# Mutating a nanobody against a DUF2867 protein

The target, a DUF2867 domain-containing protein from Alphaproteobacteria: MRTDQIQGVPLLAPPGRLNYLDRQAVLLPAPITPLEAWNRIRSQPLPLLGLAFRIRDAVSARFGVRRIGGLGKAPSDSVRAGQRLDFFLVEHAAPDLLVLTERDRHLDVMTCISTQGAELAITSSVVTHNRFGRAYMLVVGPAHRLIVRAMLRRLMRG

The starting binder, a 126-residue nanobody: QVQLQESGGGLVQAGGSLTLSCAVSGLTKHILVMGWFRQAPGKEREFVAAIRINVGITYYTDSVKGRFTISRDNAKNTVFLQMNSLKPEDTAVYYCAASRYAPTRPKYLPDAWLYWGQGTQVTVSS

A model of the two together, with the target as the first chain:
């Protein structure tokens, strides 16, 4: 992970305090906003992503409150901080940056979708709060990196 | 590059009120959290209050809950600390702080606070 590529991007904590950090970027054929990228990703969800969410929901104390969020809803053409986007809280929304968070007793997650021209990056950070959260991330982390790669490849194709 | 300037400190009698302000300038577009710390003579700097700027969620140390209110003026990039029912124990230099990090428990991660002001003295007389 290159530190200079994540400088200035929001994270849950300083890099040395994170339990997981991933940044992947692609150069798109044409610029899109972070919100448009999110809408495209969720309109064609990967099968393993749906299963991963169901497993996480089964073991979380807050399962029923958030698992049915905005999945499958019509794309939004705007979003504001404080709103929910699927099961994420919108921490910040700007033309070149979308910051999404979800926090519970096992772990906190932040996903930043950022753009500079036609370059789009997804930066994911996690802080765990207990042994279950740590074990969960050891298993899920590698799968998450592959899922993000697949999402970015789909965005490149349109 | 991010600069913080506190104002509003001064001398006030116990039971009185004071409003601190913190103006933010520079490259601020990725700041997610702002807050206030204080340092009394001979003591370590301690967390007072924080606000997650864009969502409005606030945090307070126990000793100030119900007496202090943190708020933000989004139009002016200014954060306020309204301090009511002041006690001599509130006497300290108050520092504004900011970060692009958004930890769940901001008081337990002092290295998460990236930018600091120079401080403003608050003195509460008996």

The site combined a target loop spanning Gly8 to Pro14, nearby helical Arg17, and strands carrying Glu91, His92, Leu97, Arg103 and Asp108. Numbering is sequential along each chain and follows no antibody scheme. All structures and binding outcomes here were computed, and none was measured.

Each variant was compared with the baseline, the best design up to then. Mutations are always in the binder, whose binding loops are CDR1, CDR2 and CDR3.

## 1. Aspartate 111 to glutamine

Asp111, in CDR3, lay against the target's Arg17 and formed a salt bridge with it. On swapping in glutamine, predicted binding went down. Gln111 only grazed the arginine, so losing the charge pair was the likely cost.

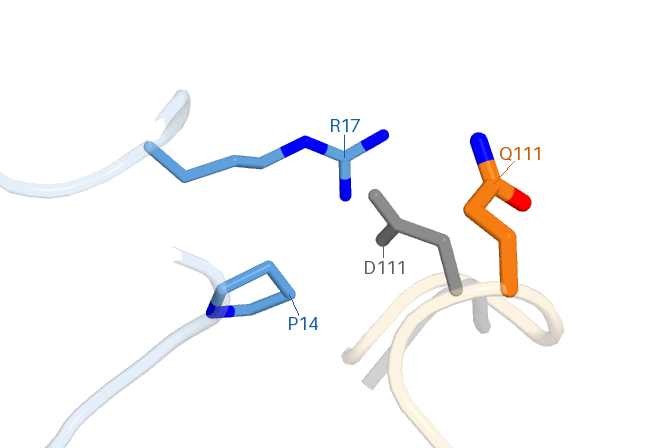
Aspartate 111 to glutamine near Pro14 and Arg17, with the old side chain gray, the new one orange and target residues blue. The close-ups each come from a single predicted structure, whose polar contacts are dashed; the description keeps to bonds found in a majority of the models.

## 2. Proline 103 to isoleucine, aspartate 111 to tyrosine

In CDR3, Pro103 brushed the target's Leu12 and Arg103, while Asp111 paired with its Arg17. This variant was predicted to bind far less tightly than the baseline. No reliable pose emerged. Tyrosine cannot replace the charge, and removing proline may have loosened the loop.

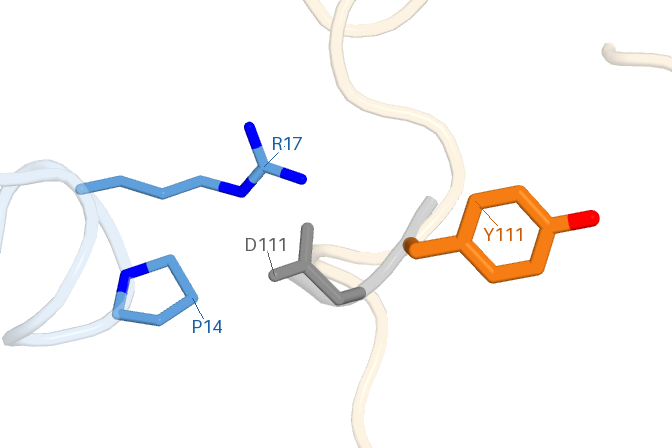
Aspartate 111 to tyrosine, overlaid on the baseline pose near target Pro14 and Arg17.

## 3. Lysine 29 to arginine, aspartate 111 to arginine

Lys29, in CDR1, made a salt bridge with target Asp96 and a backbone hydrogen bond to His92; Asp111 faced target Arg17. The variant's computed affinity came out behind the baseline's. Arg29 kept lysine's contacts, but Arg111 put a positive charge beside Arg17, making repulsion the likelier explanation.

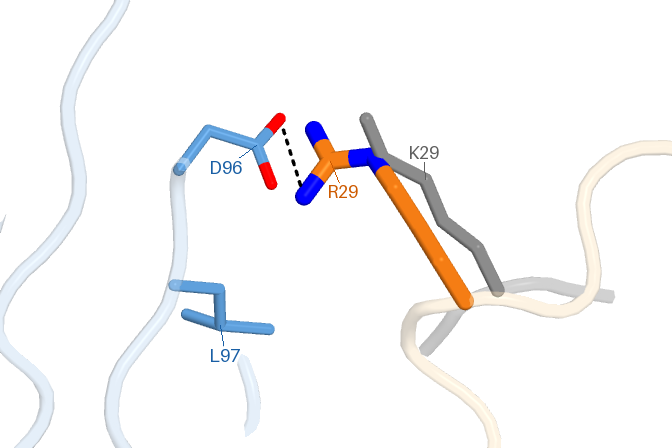
Lysine 29 to arginine beside target Asp96 and Leu97.

## 4. Tyrosine 101 to tryptophan, leucine 109 to glutamine

In CDR3, Tyr101 rested on the target's Leu11, Ala13 and Pro14, and Leu109 on its Arg17. By the model's reckoning, this was a weaker binder. Both replacements kept those partners, while hydrogen bonds to target Arg103 rearranged. The contacts offered no clear explanation.

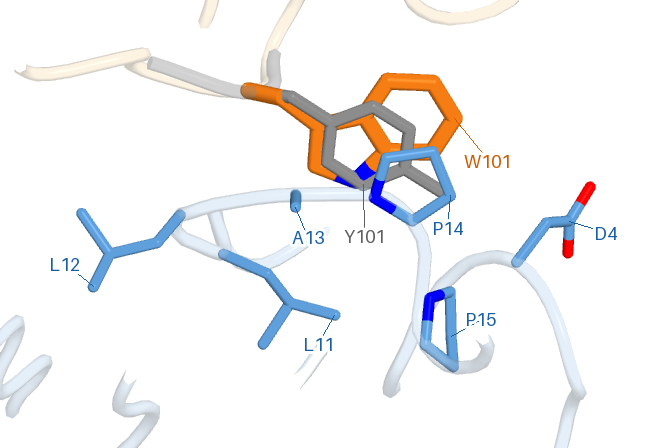
Tyrosine 101 to tryptophan beside target Leu11, Ala13 and Pro14.

## 5. Leucine 32 to asparagine, tyrosine 101 to glycine

Leu32, in CDR1, touched the target's Pro10, Glu91 and His92, while Tyr101 covered its Leu11, Ala13 and Pro14. With these mutations, the modelled grip was far worse. The binder had no dependable placement, perhaps because both changes stripped away nonpolar surface.

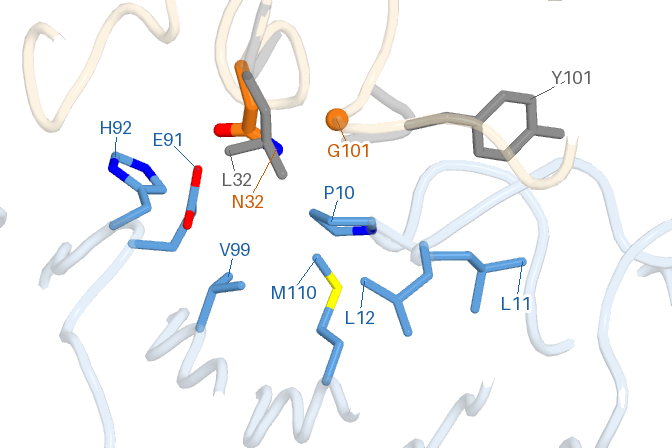
Leucine 32 to asparagine and tyrosine 101 to glycine, overlaid on the baseline pose near target Pro10, Leu11 and Glu91.

## 6. Threonine 104 to tyrosine

Thr104, in CDR3, hydrogen-bonded to the target's Arg103 and Asp108. With tyrosine, the binder was expected to bind about as tightly. The ring lay against target Leu12, Arg103 and Asp108 and hydrogen-bonded to target Thr101, apparently offsetting the lost bonds. Threonine stayed.

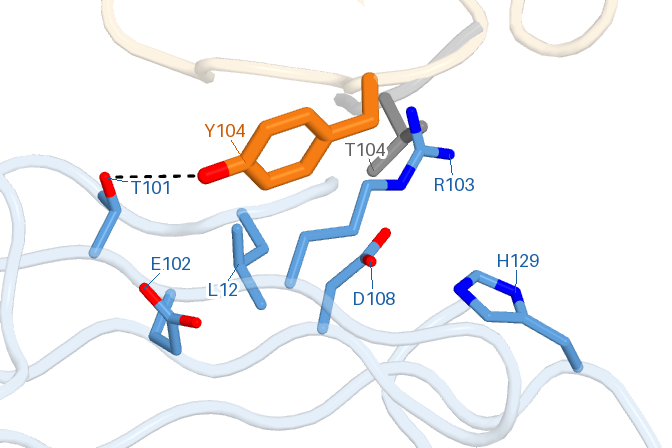
Threonine 104 to tyrosine among target Leu12, Thr101, Arg103 and Asp108.

## 7. Histidine 30 to tryptophan

His30, in CDR1, touched the target's Gly8, Pro10 and Leu97 and hydrogen-bonded to the Gly8 backbone. With tryptophan, predicted binding stayed put. Trp30 lost that bond but reached target Val9, seemingly an even trade, and was not kept.

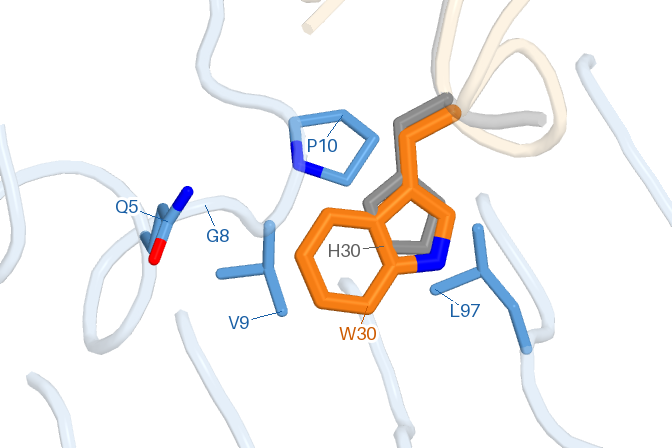
Histidine 30 to tryptophan beside target Gly8, Val9, Pro10 and Leu97.

## 8. Lysine 29 to tyrosine

Lys29 held the salt bridge to target Asp96. The tyrosine variant was predicted to bind about as well as the baseline. Tyr29 hydrogen-bonded to Asp96 and leaned on it and on target Leu97, which probably made up for the charge. Lysine remained.

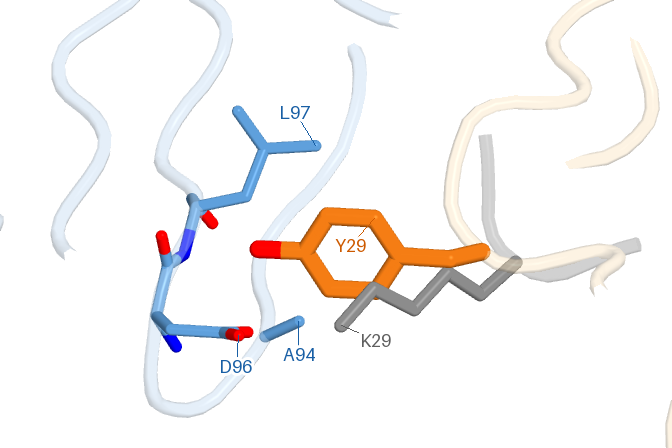
Lysine 29 to tyrosine beside target Asp96 and Leu97.

## 9. Leucine 32 to valine, tyrosine 101 to phenylalanine

Leu32 and Tyr101 both contacted the target's Pro10 to Pro14 stretch. This variant's computed affinity fell far behind. Although it only shortened one side chain and removed a hydroxyl from the other, no convincing pose was found. The pairing left the cause open.

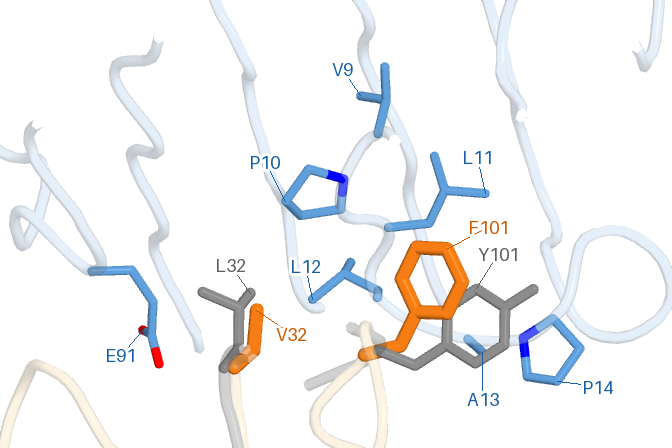
Tyrosine 101 to phenylalanine and leucine 32 to valine, overlaid on the baseline pose near target Pro10, Leu11 and Pro14.

## 10. Arginine 52 to serine, arginine 100 to proline

Arg52, in CDR2, formed a salt bridge with target Glu91, though close to the like-charged target Arg103. Arg100, in CDR3, ran along target Gly8, Val9 and Pro10. The model judged this variant a weaker binder. Both replacements made only glancing contact, and binder His30 lost its bond to Gly8. Either shortened side chain could have been responsible.

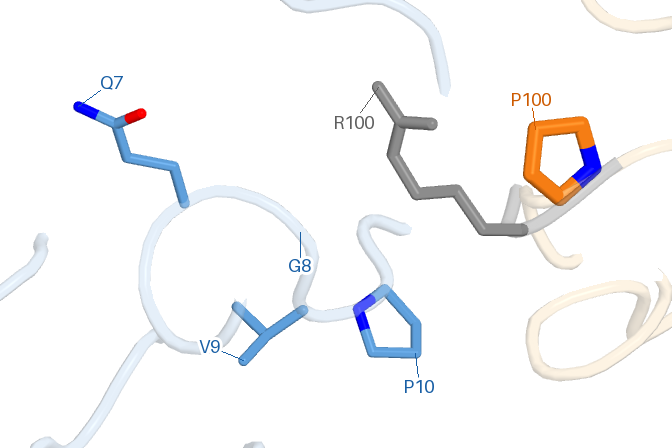
Arginine 100 to proline beside target Gly8, Val9 and Pro10.

## 11. Asparagine 54 to histidine

Asn54, in CDR2, touched and hydrogen-bonded to the target's His92. With histidine, the binder's modelled grip was better, and this became the baseline. His54 kept both interactions, and binder Thr104 settled against target Asp108. A ring may fit His92 more snugly, though the contacts did not establish that.

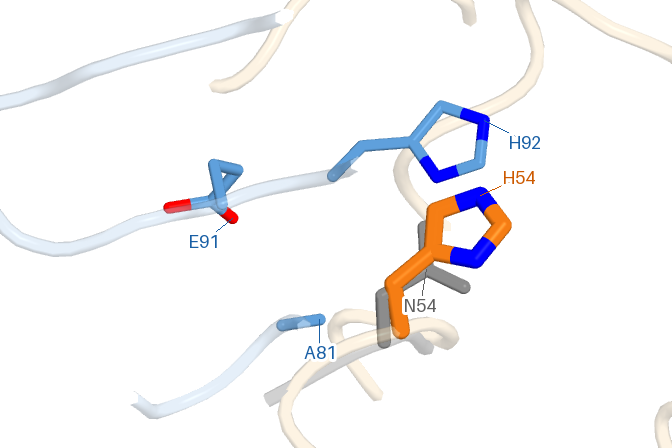
Asparagine 54 to histidine near target Ala81, Glu91 and His92.

## 12. Tyrosine 101 to leucine, arginine 105 to isoleucine

Tyr101 now also reached target Pro15, and the binder's Arg105, in CDR3, touched and hydrogen-bonded to target His129. With both replaced, the binder was expected to bind far less tightly. Its position became uncertain. Losing the ring, the hydrogen bond or both may have unseated it.

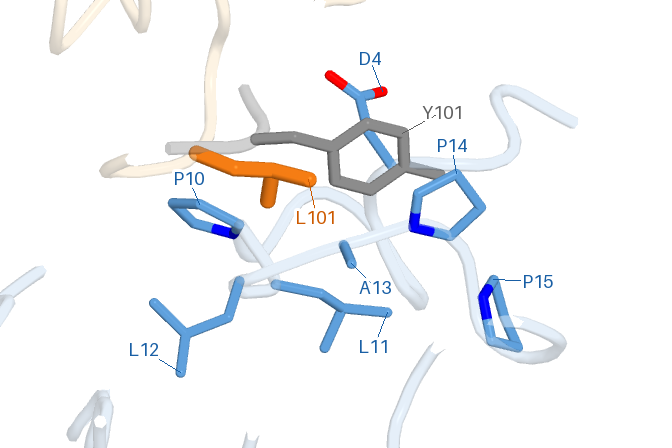
Tyrosine 101 to leucine near target Leu11, Ala13, Pro14 and Pro15.

## 13. Histidine 54 to valine

His54 sat against target His92, sharing a hydrogen bond. With valine, predicted binding dropped sharply. Val54 lost His92 and touched target Ala81 instead, while binder Val55 left that alanine. The position seemed to need a polar side chain able to reach His92.

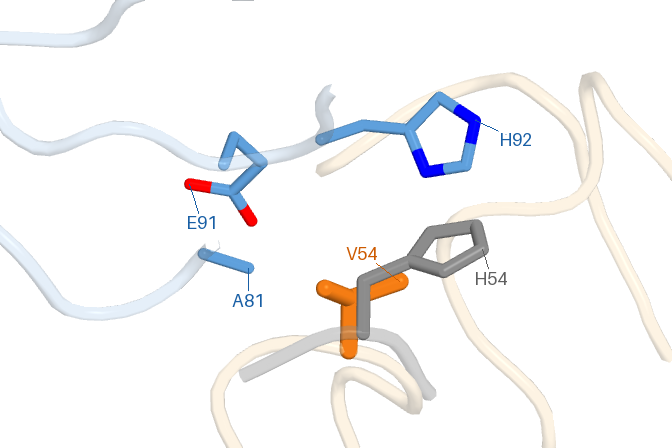
Histidine 54 to valine near target Ala81, Glu91 and His92.

## 14. Proline 106 to lysine

Pro106, in CDR3, had no lasting contact with the target. The lysine variant was predicted to bind about as well as the baseline. Lys106 found no steady partner either, which probably explains the tolerance. Proline was retained.

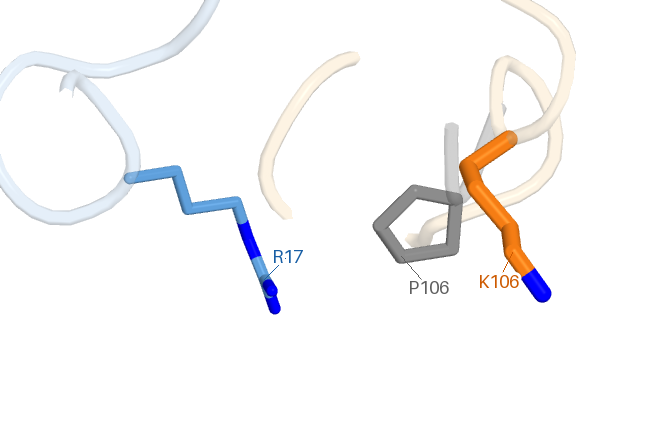
Proline 106 to lysine, shown with target Arg17.

## 15. Tyrosine 101 to asparagine

Tyr101 spanned the target's Leu11, Ala13, Pro14 and Pro15. The variant's computed affinity came out far behind, with no trustworthy pose. This lone mutation isolated the position's importance: a small amide probably cannot cover that nonpolar patch as tyrosine does.

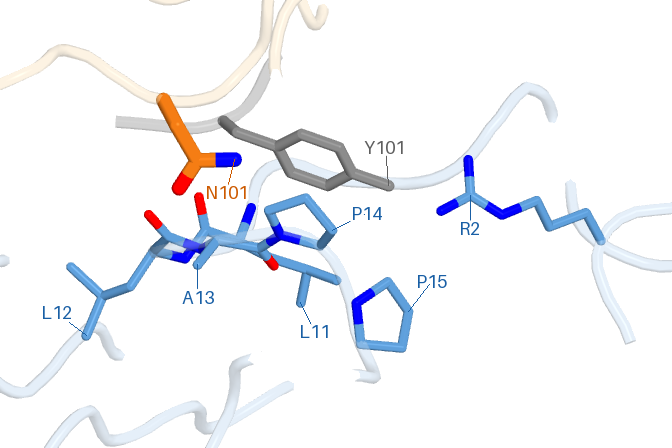
Tyrosine 101 to asparagine, overlaid on the baseline pose near target Leu11, Ala13, Pro14 and Pro15.

## 16. Leucine 32 to valine, tyrosine 101 to arginine

Leu32 touched the target's Pro10, Glu91 and His92, and Tyr101 its nonpolar patch around Pro14. By the model's reckoning, this was a much weaker binder. It had no settled pose, plausibly because a flexible, charged side chain suited that patch poorly, though valine may have contributed.

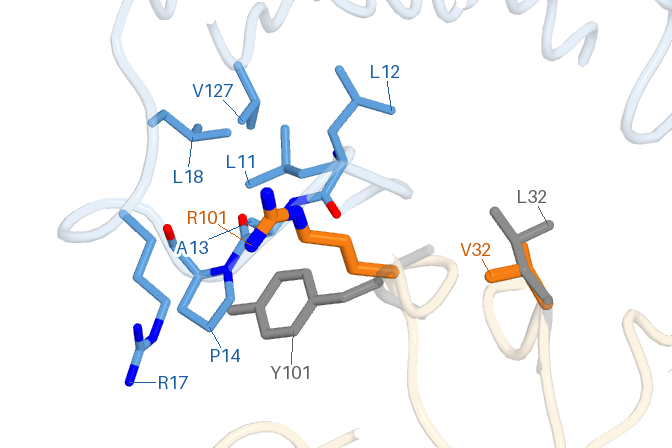
Tyrosine 101 to arginine and leucine 32 to valine, overlaid on the baseline pose near target Leu11, Pro14 and Arg17.

## 17. Histidine 30 to tyrosine, threonine 104 to arginine

His30 lay on target Gly8 through Pro10 and Leu97, bonding to the Gly8 backbone. Thr104 hydrogen-bonded to target Asp108 and touched His129. With these mutations the predicted grip improved, and both joined the baseline.

Tyr30 kept the packing without the hydrogen bond. Arg104 formed a salt bridge with target Asp108 and hydrogen-bonded to target His129 and the backbone of target Asp104. That network is the plausible source of the gain, but neither mutation was tested alone.

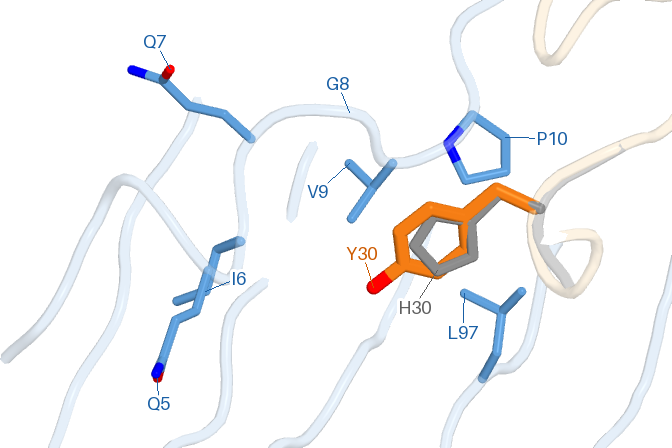
Histidine 30 to tyrosine beside target Gly8, Val9, Pro10 and Leu97.

## 18. Leucine 32 to valine, valine 55 to isoleucine

Leu32 touched target Pro10 and Glu91; Val55, in CDR2, touched target Ala81 and Glu91. This variant was expected to bind about as tightly, and was not adopted. Val32 kept only Pro10, while Ile55 added target Gly82. Valine's tolerance here suggested that position 101 drove the losses in variants 9 and 16, although the backgrounds differed.

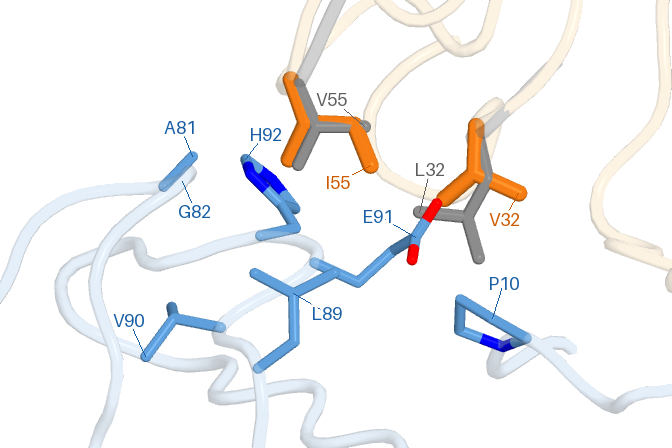
Valine 55 to isoleucine and leucine 32 to valine near target Pro10, Ala81, Gly82 and Glu91.

## What this target wants

The best design was variant 17, carrying Tyr30, His54 and Arg104. It had a confidently modelled interface and was predicted to bind far better than the start.

Its sequence: QVQLQESGGGLVQAGGSLTLSCAVSGLTKYILVMGWFRQAPGKEREFVAAIRIHVGITYYTDSVKGRFTISRDNAKNTVFLQMNSLKPEDTAVYYCAASRYAPRRPKYLPDAWLYWGQGTQVTVSS

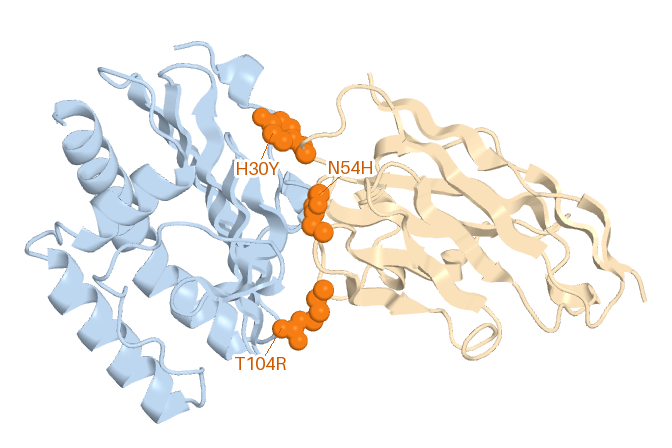
The final complex, with the target pale blue, the binder pale orange and side chains that differ from the start as orange spheres.

The predictions favor tyrosine at binder position 101, over the target's Leu11, Ala13 and Pro14. Among its replacements, only tryptophan kept a reliable pose. At 54 they favor histidine, hydrogen-bonded to target His92, and at 30 an aromatic ring against target Gly8 through Pro10.

They also favor complementary charges: binder Asp111 with target Arg17 and, on evidence from paired mutations, binder Arg104 with target Asp108 and binder Arg52 with target Glu91. Binder positions 29 and 106 looked more forgiving, as did modest nonpolar swaps at 32 and 55.

The predictions argue against replacing Tyr101, putting valine at 54, removing or reversing the charge at 111, or shortening Arg52 and Arg100 together.